# Designing an antibody against a Wzt C-terminal domain-containing protein

Target, a bacterial Wzt C-terminal domain-containing protein: MKVEIFTLCDAATADAGGKLNILGSFDRINAAAIPVTHPLCALAIKLRFERLEEGQKRIRISFMDTDGTAVMPTLEAATQVSFPPGEHSVTACLVLQIQQIKLPNYGEYSIDLAVDGRHEASIPFFVRPPLGQETES

Starting Fv, with heavy (HC) and light (LC) chains each numbered sequentially: VH: QVQLQQWGAGLLKPSETLSLTCAVYGGSVSGYYWSWIRQPPGKGLEWIGEILDRRRIKYNPSLKSRVTMSVDTSKNQFSLKVSSVTAADTAVYFCARDDRSPHSGGVWGKGTTVTVSS VL: QSVLTQPPSASGTPGQRVSISCSGSSSNIGSQFVWWYQQLPGTAPKLLIFGNNERPSGVPDRFSGSKSGTSASLAISGLRSEDEADYYCAAEEASTGARVFGTGTKVTVL

Structure prediction before any mutation:
């Protein structure tokens, strides 16, 4: 399988026709003070599967700080991969809504994607002071 | 078919360090989440932690100060250490792969009995 | 401390339906997936149910899971003598990120 889209965004939708809509993808949260709570965002995910990979897939998302400490509980979802007659490649789109994520420190965080217990991708995001400075605060 | 074999010292004195190893056969240790779970005699299951790699480790908060987990990709193994053991650490210890596959009921080691003398 | 509470025992005769409850809180069962494990005597646990109500391959359809609010339930329909085992629920605790097992239920087939 391949990860075609894996992004943090303000909002996303996935329709039954397989279309994924992404509003406001980002990798940075500016916060005047720590700890900060981010009230609402989403993960938009598009996965490509081949014929031999038909069946139910379980998605696991982990949010971690630079020390590998989880900053929220693991998010889990499931999707059924089915192939229409004659199709040899299909995609699954998922949107995971994230509420009230508490971020204790400035710095880099990672979001890890696993499918059926296998780690498939990692993306970073950053919590920074509001003046846009990328140096130490 | 992935299979797990586990081993380690089965009898310890108080204050010693428990060290357990789990070897992965028929698959790679890399790219999967691995767990340790223990079961005191006649008691229920207690999750100890899970590890993907050096940077991605979760521990049971009640044990975090005494527990270390690691992965050795060159040996295709993962390991558990529990420092400063007491009689309360007496249990059967299981290693497991996070079982999210629809093809099996899970991948668990057979368990290692650990006794800490009183 | 987070605890998932199960009845210590349940029993039935062959062919009956047995249900096992698992009580938690909004920070675990109420917001996270529930898992169920079967442990036959002297063996490692085996996954029965994942994602609240889904069965891995090889698990008979007489095992079913459900979830409502902060509680989950495992049902065994058509009870058989081989179902005599300990059963554990599990969920992640949102406040800690740790996995928590239930207290366990011994099922006896009479």
């Amino acid at each position: 399988m391949k990860v075609e889209i894996f992004t943090l965004c303000d909002a996303a939708t996935a329709d039954a026709g397989g279309k994924l809509n992404i509003l406001g993808s980002f990798d940075r949260i500016n916060a005047a003070a720590i700890p900060v709570t981010h009230p609402l965002c989403a993960l938009a995910i598009k996965l490509r599967f081949e014929r031999l990979e038909e069946g139910q897939k379980r998605i696991r998302i982990s949010f971690m700080d630079t020390d590998g400490t989880a900053v929220m509980p693991t998010l889990e979802a499931a999707t059924q991969v089915s192939f229409p007659p004659g199709e040899h490649s299909v995609t699954a789109c998922l949107v995971l809504q994230i509420q009230q994520i508490k971020l204790p420190n400035y710095g880099e965080y990672s979001i890890d994607l696993a499918v059926d217990g296998r780690h498939e991708a990692s993306i970073p995001f950053f919590v920074r002071p509001p003046l846009g400075q990328e140096t130490e605060s | 078919q992935v299979q797990l074999q586990q081993w380690g010292a089965g009898l310890l004195k108080p204050s010693e360090t428990l060290s357990l190893t789990c070897a992965v056969y028929g698959g790679s240790v890399s790219g999967y989440y691995w767990s340790w779970i223990r079961q005191p005699p006649g008691k229920g299951l207690e999750w100890i932690g899970e590890i993907l790699d050096r940077r991605r480790i979760k521990y049971n908060p009640s044990l975090k100060s005494r527990v270390t987990m690691s992965v050795d990709t060159s040996k295709n193994q993962f390991s558990l250490k529990v420092s400063s053991v007491t009689a309360a650490d007496t249990a059967v210890y299981f290693c497991a792969r996070d079982d999210r596959s629809p093809h099996s009921g899970g991948v668990w080691g057979k368990g290692t009995t650990v006794t800490v003398s009183s | 401390q987070s605890v998932l509470t199960q009845p210590p025992s349940a029993s039935g005769t062959p062919g009956q339906r047995v249900s096992i409850s698992c009580s938690g809180s909004s920070s675990n069962i109420g917001s996270q997936f529930v898992w169920w494990y079967q442990q036959l005597p002297g063996t490692a646990p085996k996954l029965l149910i994942f994602g609240n109500n889904e069965r891995p391959s090889g698990v008979p359809d007489r095992f079913s899971g459900s979830k409502s609010g902060t509680s989950a339930s495992l049902a065994i329909s058509g009870l058989r003598s081989e179902d005599e085992a300990d059963y554990y629920c599990a969920a992640e605790e949102a406040s800690t990120g740790a996995r928590v097992f239930g207290t366990g239920t011994k099922v006896t087939v009479l």

All structures and binding changes here are computed predictions, not measurements.

## Round 1: HC Ser30 to Asp, Leu52 to His, Lys58 to Asn, Ser101 to Asp

HC Leu52 rests against target His119, and HC Lys58 hydrogen-bonds to target Thr74 near Arg60. HC Ser30 grazes target Arg118, while HC Ser101 has no steady contact. Is binding preserved, improved or reduced?

Result: Greatly reduced, in the prediction. No reliable pose emerges, so lost packing and hydrogen bonding are only possible causes.

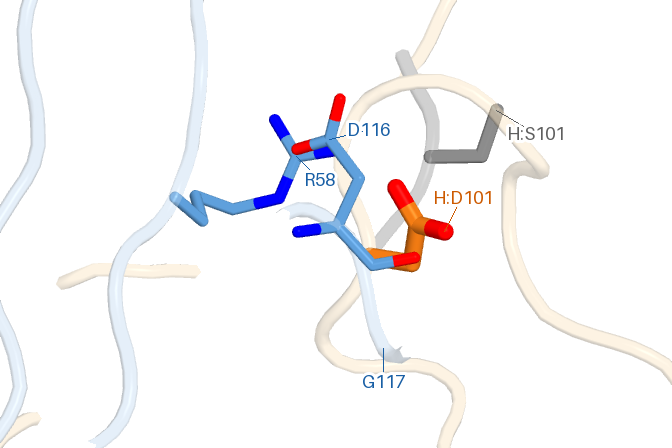
HC Ser101 to Asp on the earlier pose, with the old side chain gray, the new orange, and target Arg58, Asp116 and Gly117 blue. Here and below, any dashes link polar atoms that lie close in one sampled model; the discussion ignores those that don't recur across predictions.

## Round 2: HC Asp99 to His, His103 to Arg; LC Glu92 to Thr

Neither HC residue steadily touches the target, but LC Glu92 packs against and hydrogen-bonds to target Thr74. How would you characterise the outcome?

Result: Impaired predicted binding. The pose is uncertain, so contacts cannot tell us which replacement is responsible.

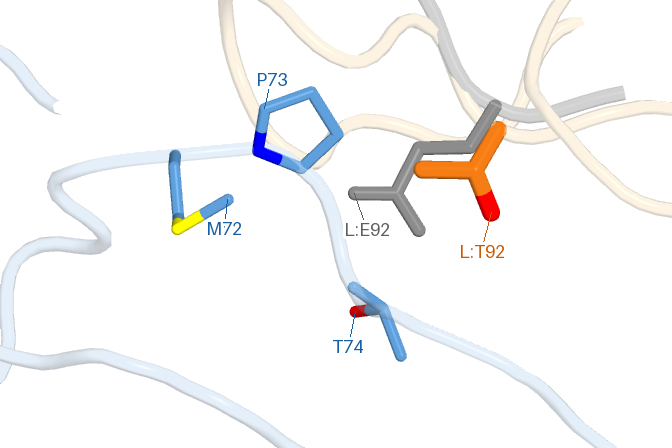
LC Glu92 to Thr on the earlier pose, beside target Met72, Pro73 and Thr74.

## Round 3: HC Tyr32 to Ile; LC Phe50 to Leu, Glu54 to Gly, Glu92 to Pro

HC Tyr32 lies against target Gly117 and Arg118, and LC Phe50 against target Arg58. LC Glu54 and Glu92 hydrogen-bond to target Gln56 and Thr74, respectively. How do these replacements look for binding?

Result: Poor; modelled binding deteriorates sharply, with no dependable pose. Aromatic rings pack well against arginine, so removing them may contribute, as may losing the glutamates' hydrogen bonds.

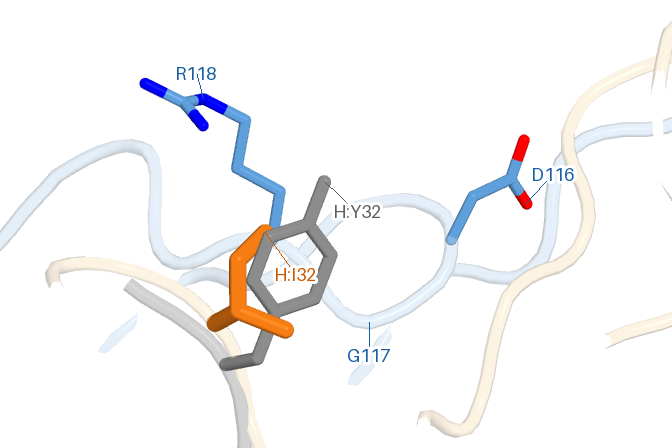
HC Tyr32 to Ile, with target Asp116, Gly117 and Arg118.

## Round 4: HC Gly31 to Asn, Asp99 to His, Arg100 to Asp; LC Gly51 to Ala

HC Gly31 shares a backbone hydrogen bond with target His119. HC Arg100 forms a salt bridge with target Glu76 but sits near the positive target Arg60. HC Asp99 and LC Gly51 lack steady contacts. Does the binder become less sticky?

Result: No, it is predicted to become stickier, and this is now the running best. HC Asn31 keeps the backbone bond and adds packing against target Arg118. HC His99 brushes target Arg58, Asp116 and Gly117; HC Asp100 and LC Ala51 skim target Asp116 and Ala78, respectively. New packing and relief of charge repulsion may together outweigh the lost salt bridge.

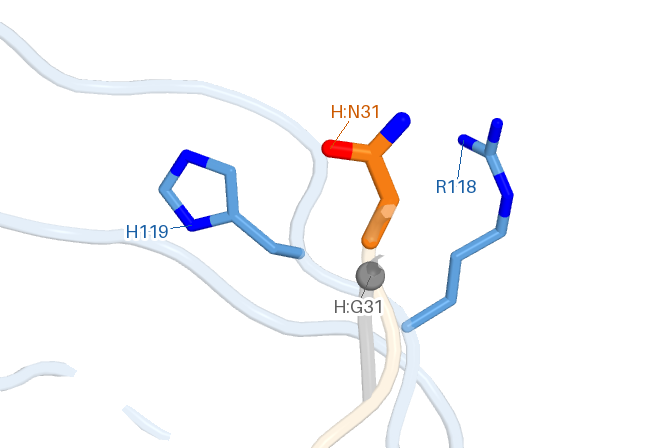
HC Gly31 to Asn, with target Arg118 and His119.

## Round 5: HC Tyr33 to Asp; LC Phe33 to Trp, Glu54 to Thr, Glu92 to Leu

HC Tyr33 lightly touches a target patch including Arg60, Asp112 and His119. LC Phe33 covers target Glu76 and Ala77, and the LC glutamates still bond to target Gln56 and Thr74. Is binding preserved, improved or reduced?

Result: Predicted binding is greatly reduced, and the pose is unresolved. Placing an acid near target Asp112, enlarging the LC ring or losing hydrogen bonds could each hurt.

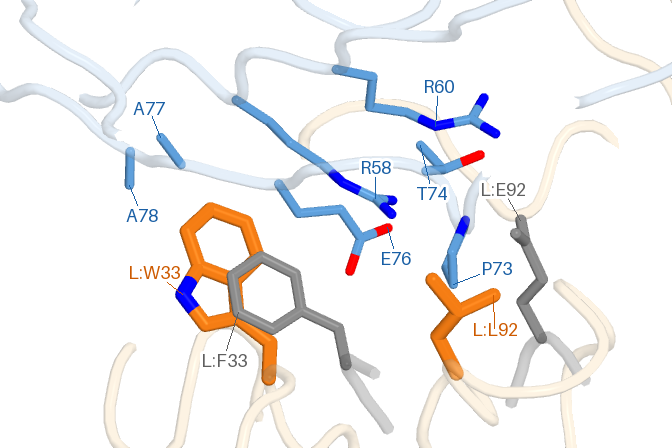
LC Phe33 to Trp and Glu92 to Leu, with target Thr74, Glu76 and Ala77.

## Round 6: HC Ser101 to Asp; LC Glu92 to Thr, Ser95 to Ile

HC Ser101 now grazes target Gln56 and Asp116, LC Glu92 bonds to target Thr74, and LC Ser95 has no steady partner. How would you characterise this outcome?

Result: Improved predicted binding, and a new running best. LC Thr92 and Ile95 only brush target Glu76 and Ala70, respectively. HC Asp101 approaches the like-charged target Asp116, and HC Lys58 loses its bond to target Thr74.

The gain may therefore be indirect: HC Tyr33 and His99 now pack against target Arg60, with the histidine also hydrogen-bonding to it. Two of these replacements appear in the losing sets of rounds 1 and 2, so a set's outcome does not settle each member's worth.

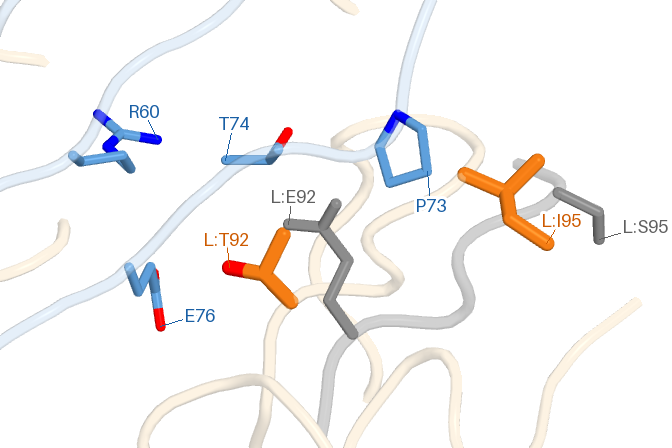
LC Glu92 to Thr and Ser95 to Ile, with target Arg60, Pro73, Thr74 and Glu76.

## Round 7: HC Ile57 to Asp, Lys58 to Met; LC Phe33 to His

Both HC residues skim the target around Gly68. LC Phe33 spans target Arg58, Glu76, Ala77 and Ala78, with a backbone hydrogen bond to that glutamate. How does this set look?

Result: Poor; computed binding falls steeply. The HC replacements still touch only lightly, while LC His33 keeps just target Ala77 and Ala78. HC Tyr32 gains target Gly117, but HC Tyr33 loses its packing against target His119, and HC His99 its hold on target Arg60. A smaller, more polar ring probably covers the LC site less well.

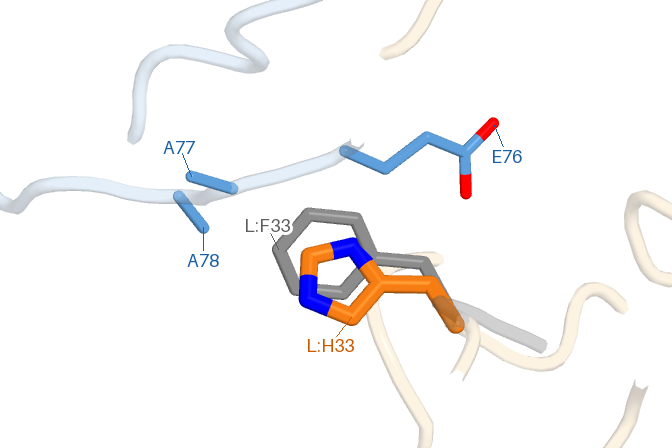
LC Phe33 to His, with the old binder overlaid on the new pose, beside target Glu76, Ala77 and Ala78.

## Round 8: HC Tyr33 to Val, Glu50 to Arg; LC Ser31 to Gly

HC Tyr33 packs against target Arg60 and His119, HC Glu50 forms a salt bridge with that arginine, and LC Ser31 grazes target Glu76. Does the binder become less sticky?

Result: Yes, far less sticky by prediction, with no trustworthy pose. The charge reversal plausibly turns attraction to target Arg60 into repulsion, and valine lacks tyrosine's reach.

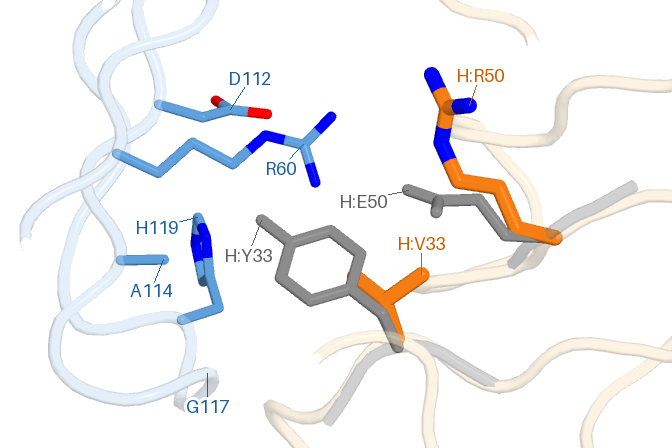
HC Tyr33 to Val and Glu50 to Arg, with target Arg60, Asp112 and His119.

## Round 9: HC Tyr33 to Arg, Arg56 to Ser, Ile57 to Leu; LC Gln32 to Ile

HC Tyr33 meets target Arg60 and His119, and HC Ile57 brushes target Asp67 and Gly68. HC Arg56 pairs with target Asp112 and hydrogen-bonds to target Ser122. LC Gln32 bonds to target Thr74's backbone and rests on target Glu76. Is binding preserved, improved or reduced?

Result: Greatly reduced, as modelled, with no settled pose. Losing the salt bridge and adding positive charge near target Arg60 are plausible causes.

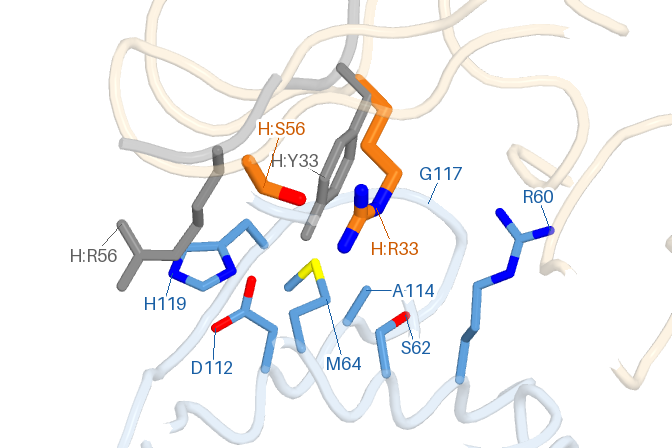
HC Tyr33 to Arg and Arg56 to Ser, with target Arg60, Asp112 and His119.

## Round 10: HC Glu50 to Phe, Leu52 to Asp; LC Ala94 to Tyr

HC Glu50 pairs with target Arg60, and HC Leu52 contacts target His119. LC Ala94 sits against target Pro73 and shares a backbone hydrogen bond with target Thr74. What outcome do you expect?

Result: Severely impaired predicted binding. Without a reliable pose, we can only suspect the lost salt bridge, lost nonpolar packing or crowding by tyrosine.

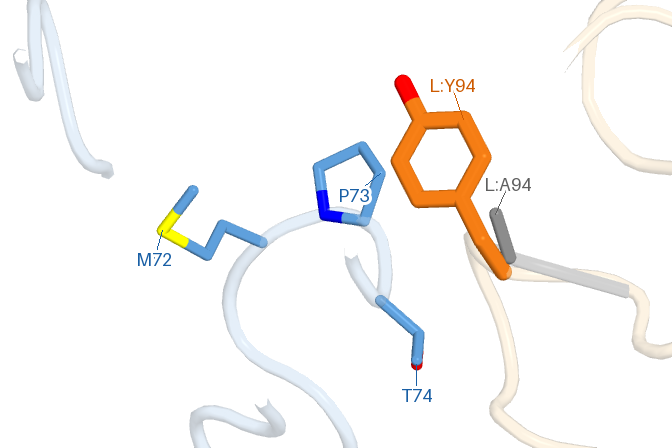
LC Ala94 to Tyr on the earlier pose, beside target Met72, Pro73 and Thr74.

## Round 11: HC Tyr32 to Met, Tyr33 to Phe, Ile57 to Leu

HC Tyr32 lies against target Arg118, and HC Tyr33 against target Arg60 and His119. HC Ile57 skims target Asp67 and Gly68. How do these replacements look?

Result: Poor; predicted binding deteriorates. HC Met32 keeps target Arg118, but HC Asn31 stops packing there, and HC Leu57 only grazes target Gly68. HC Phe33 keeps target His119 while trading target Arg60 for Ala114. The tyrosines may help position their loop, though neither is tested alone.

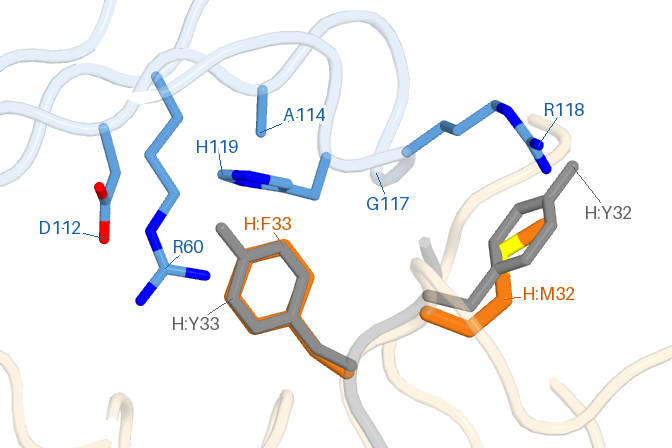
HC Tyr33 to Phe and Tyr32 to Met, with target Arg60, Ala114, Arg118 and His119.

## Round 12: HC Asn31 to Asp, Tyr33 to Gly; LC Thr92 to Ile

HC Asn31 engages target Arg118 and His119, HC Tyr33 meets target Arg60 and His119, and LC Thr92 brushes target Glu76. Does the binder become less sticky?

Result: Yes, it is predicted to be much less sticky, and its placement is uncertain. Glycine removes the whole ring, probably leaving a gap and loosening the loop.

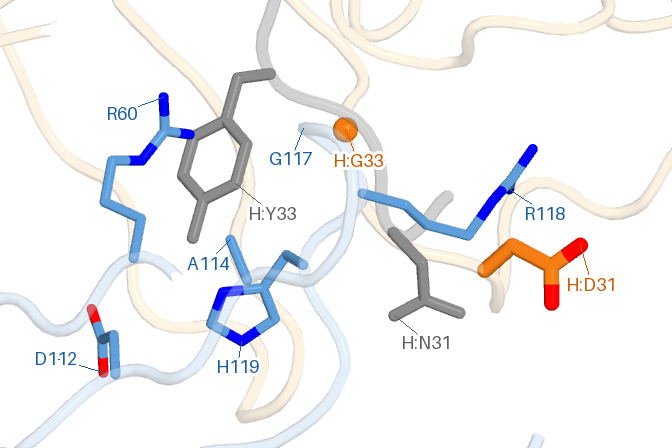
HC Tyr33 to Gly and Asn31 to Asp, with target Arg60, Arg118 and His119.

## Round 13: HC Ser30 to Arg; LC Gln32 to Met, Ala98 to Leu

Of these, only LC Gln32 steadily contacts the target, bonding to its Thr74 backbone and packing against its Glu76. Is binding preserved, improved or reduced?

Result: Improved, in the prediction, making this the running best. LC Met32 packs against target Thr74 and Glu76, while HC Arg30 and LC Leu98 find no steady partners. HC Tyr33 and LC Ala94 stop packing against target Arg60 and Pro73, respectively. Methionine's flexible, nonpolar chain may repay the lost hydrogen bond, but the contacts do not fully explain the gain.

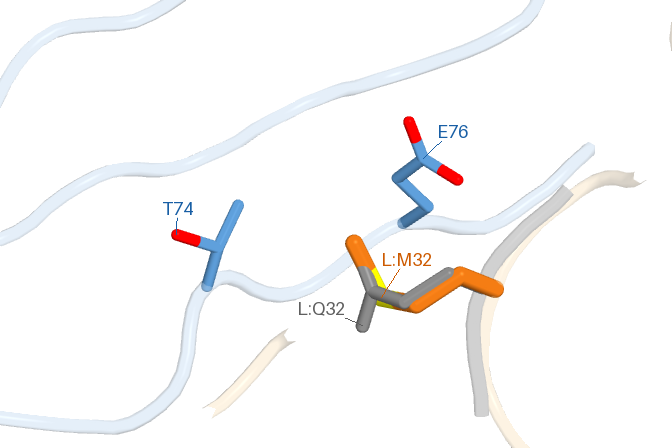
LC Gln32 to Met, with target Thr74 and Glu76.

## Round 14: HC Leu52 to Met, Arg55 to Asn; LC Met32 to Leu, Phe33 to Leu

HC Leu52 rests on target His119, and HC Arg55 grazes target Thr66. LC Met32 and Phe33 together cover target Arg58, Thr74 and Glu76 through Ala78. How would you characterise the outcome?

Result: Impaired computed binding. HC Met52 keeps target His119 and HC Asn55 brushes target Gly68, but both LC leucines pack only against target Glu76. LC Ala51 also loses its packing against target Arg58. This reduced coverage apparently outweighs new contacts from HC Tyr33 to target Arg60 and Gly117, and from LC Phe50 to target Gln56.

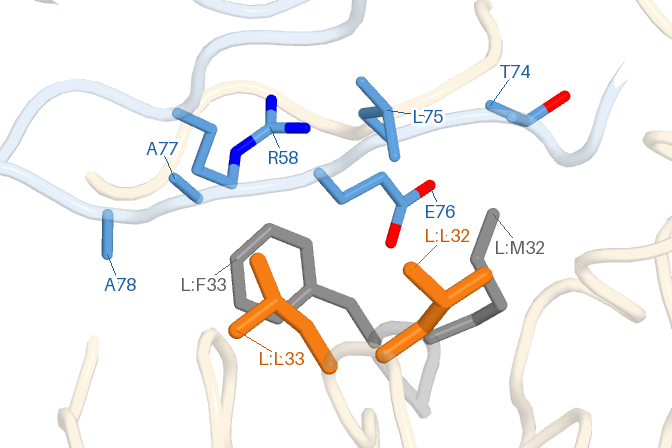
LC Phe33 to Leu and Met32 to Leu, with target Arg58 and Thr74 through Ala78.

## Round 15: HC Leu52 to Thr; LC Met32 to His, Phe33 to Ile, Thr92 to Asp

HC Leu52 contacts target His119, LC Met32 and Phe33 cover the target strand around Glu76, and LC Thr92 skims target Arg60 and Glu76. How does this set look?

Result: Poor; predicted binding deteriorates greatly, with no dependable pose. Threonine and isoleucine may cover less surface than their predecessors, and the new aspartate may repel target Glu76.

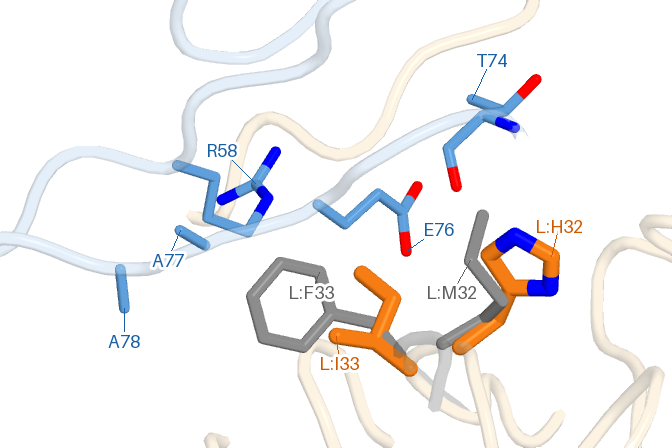
LC Phe33 to Ile and Met32 to His on the earlier pose, beside target Arg58, Thr74 and Glu76.

## What this target wants from a binder

The overall best comes from round 13 and carries the replacements of rounds 4, 6 and 13. Its predicted binding is far better than the starting design's.

Final design: VH: QVQLQQWGAGLLKPSETLSLTCAVYGGSVRNYYWSWIRQPPGKGLEWIGEILDRRRIKYNPSLKSRVTMSVDTSKNQFSLKVSSVTAADTAVYFCARDHDDPHSGGVWGKGTTVTVSS VL: QSVLTQPPSASGTPGQRVSISCSGSSSNIGSMFVWWYQQLPGTAPKLLIFANNERPSGVPDRFSGSKSGTSASLAISGLRSEDEADYYCAATEAITGLRVFGTGTKVTVL

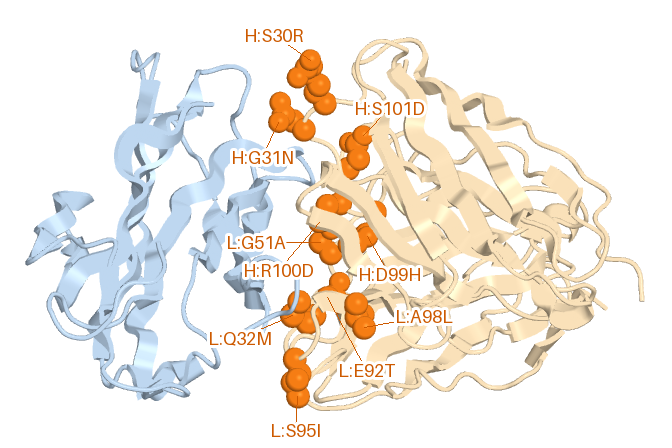
The final complex, with the target pale blue, the binder pale orange and side chains that differ from the start as orange spheres.

The predictions favor broad packing across the target's strands. On one side, LC Phe33 spans target Arg58 and Glu76 through Ala78, while LC Trp35, Phe50 and Ala51 also meet that arginine. Flexible LC Met32 covers target Thr74 and Glu76, and small LC Ala94 bonds to the threonine's backbone.

On the other side, polar HC Asn31 and aromatic HC Tyr32 engage target Arg118. Target His119 takes a backbone bond from HC Asn31 and packing from aromatic HC Tyr33 and nonpolar HC Leu52. Positive HC Arg56 suits target Asp112 and Ser122. Near target Arg60, the predictions favor hydrogen-bonding HC His99 and keeping acidic HC Glu50, its salt-bridge partner in earlier designs.

They argue against adding arginine near target Arg60, putting bulk at LC Ala94, or replacing HC Tyr33, HC Leu52 or LC Phe33. Every such variant fares worse, although each carries other replacements too, so these are predicted preferences drawn from combinations.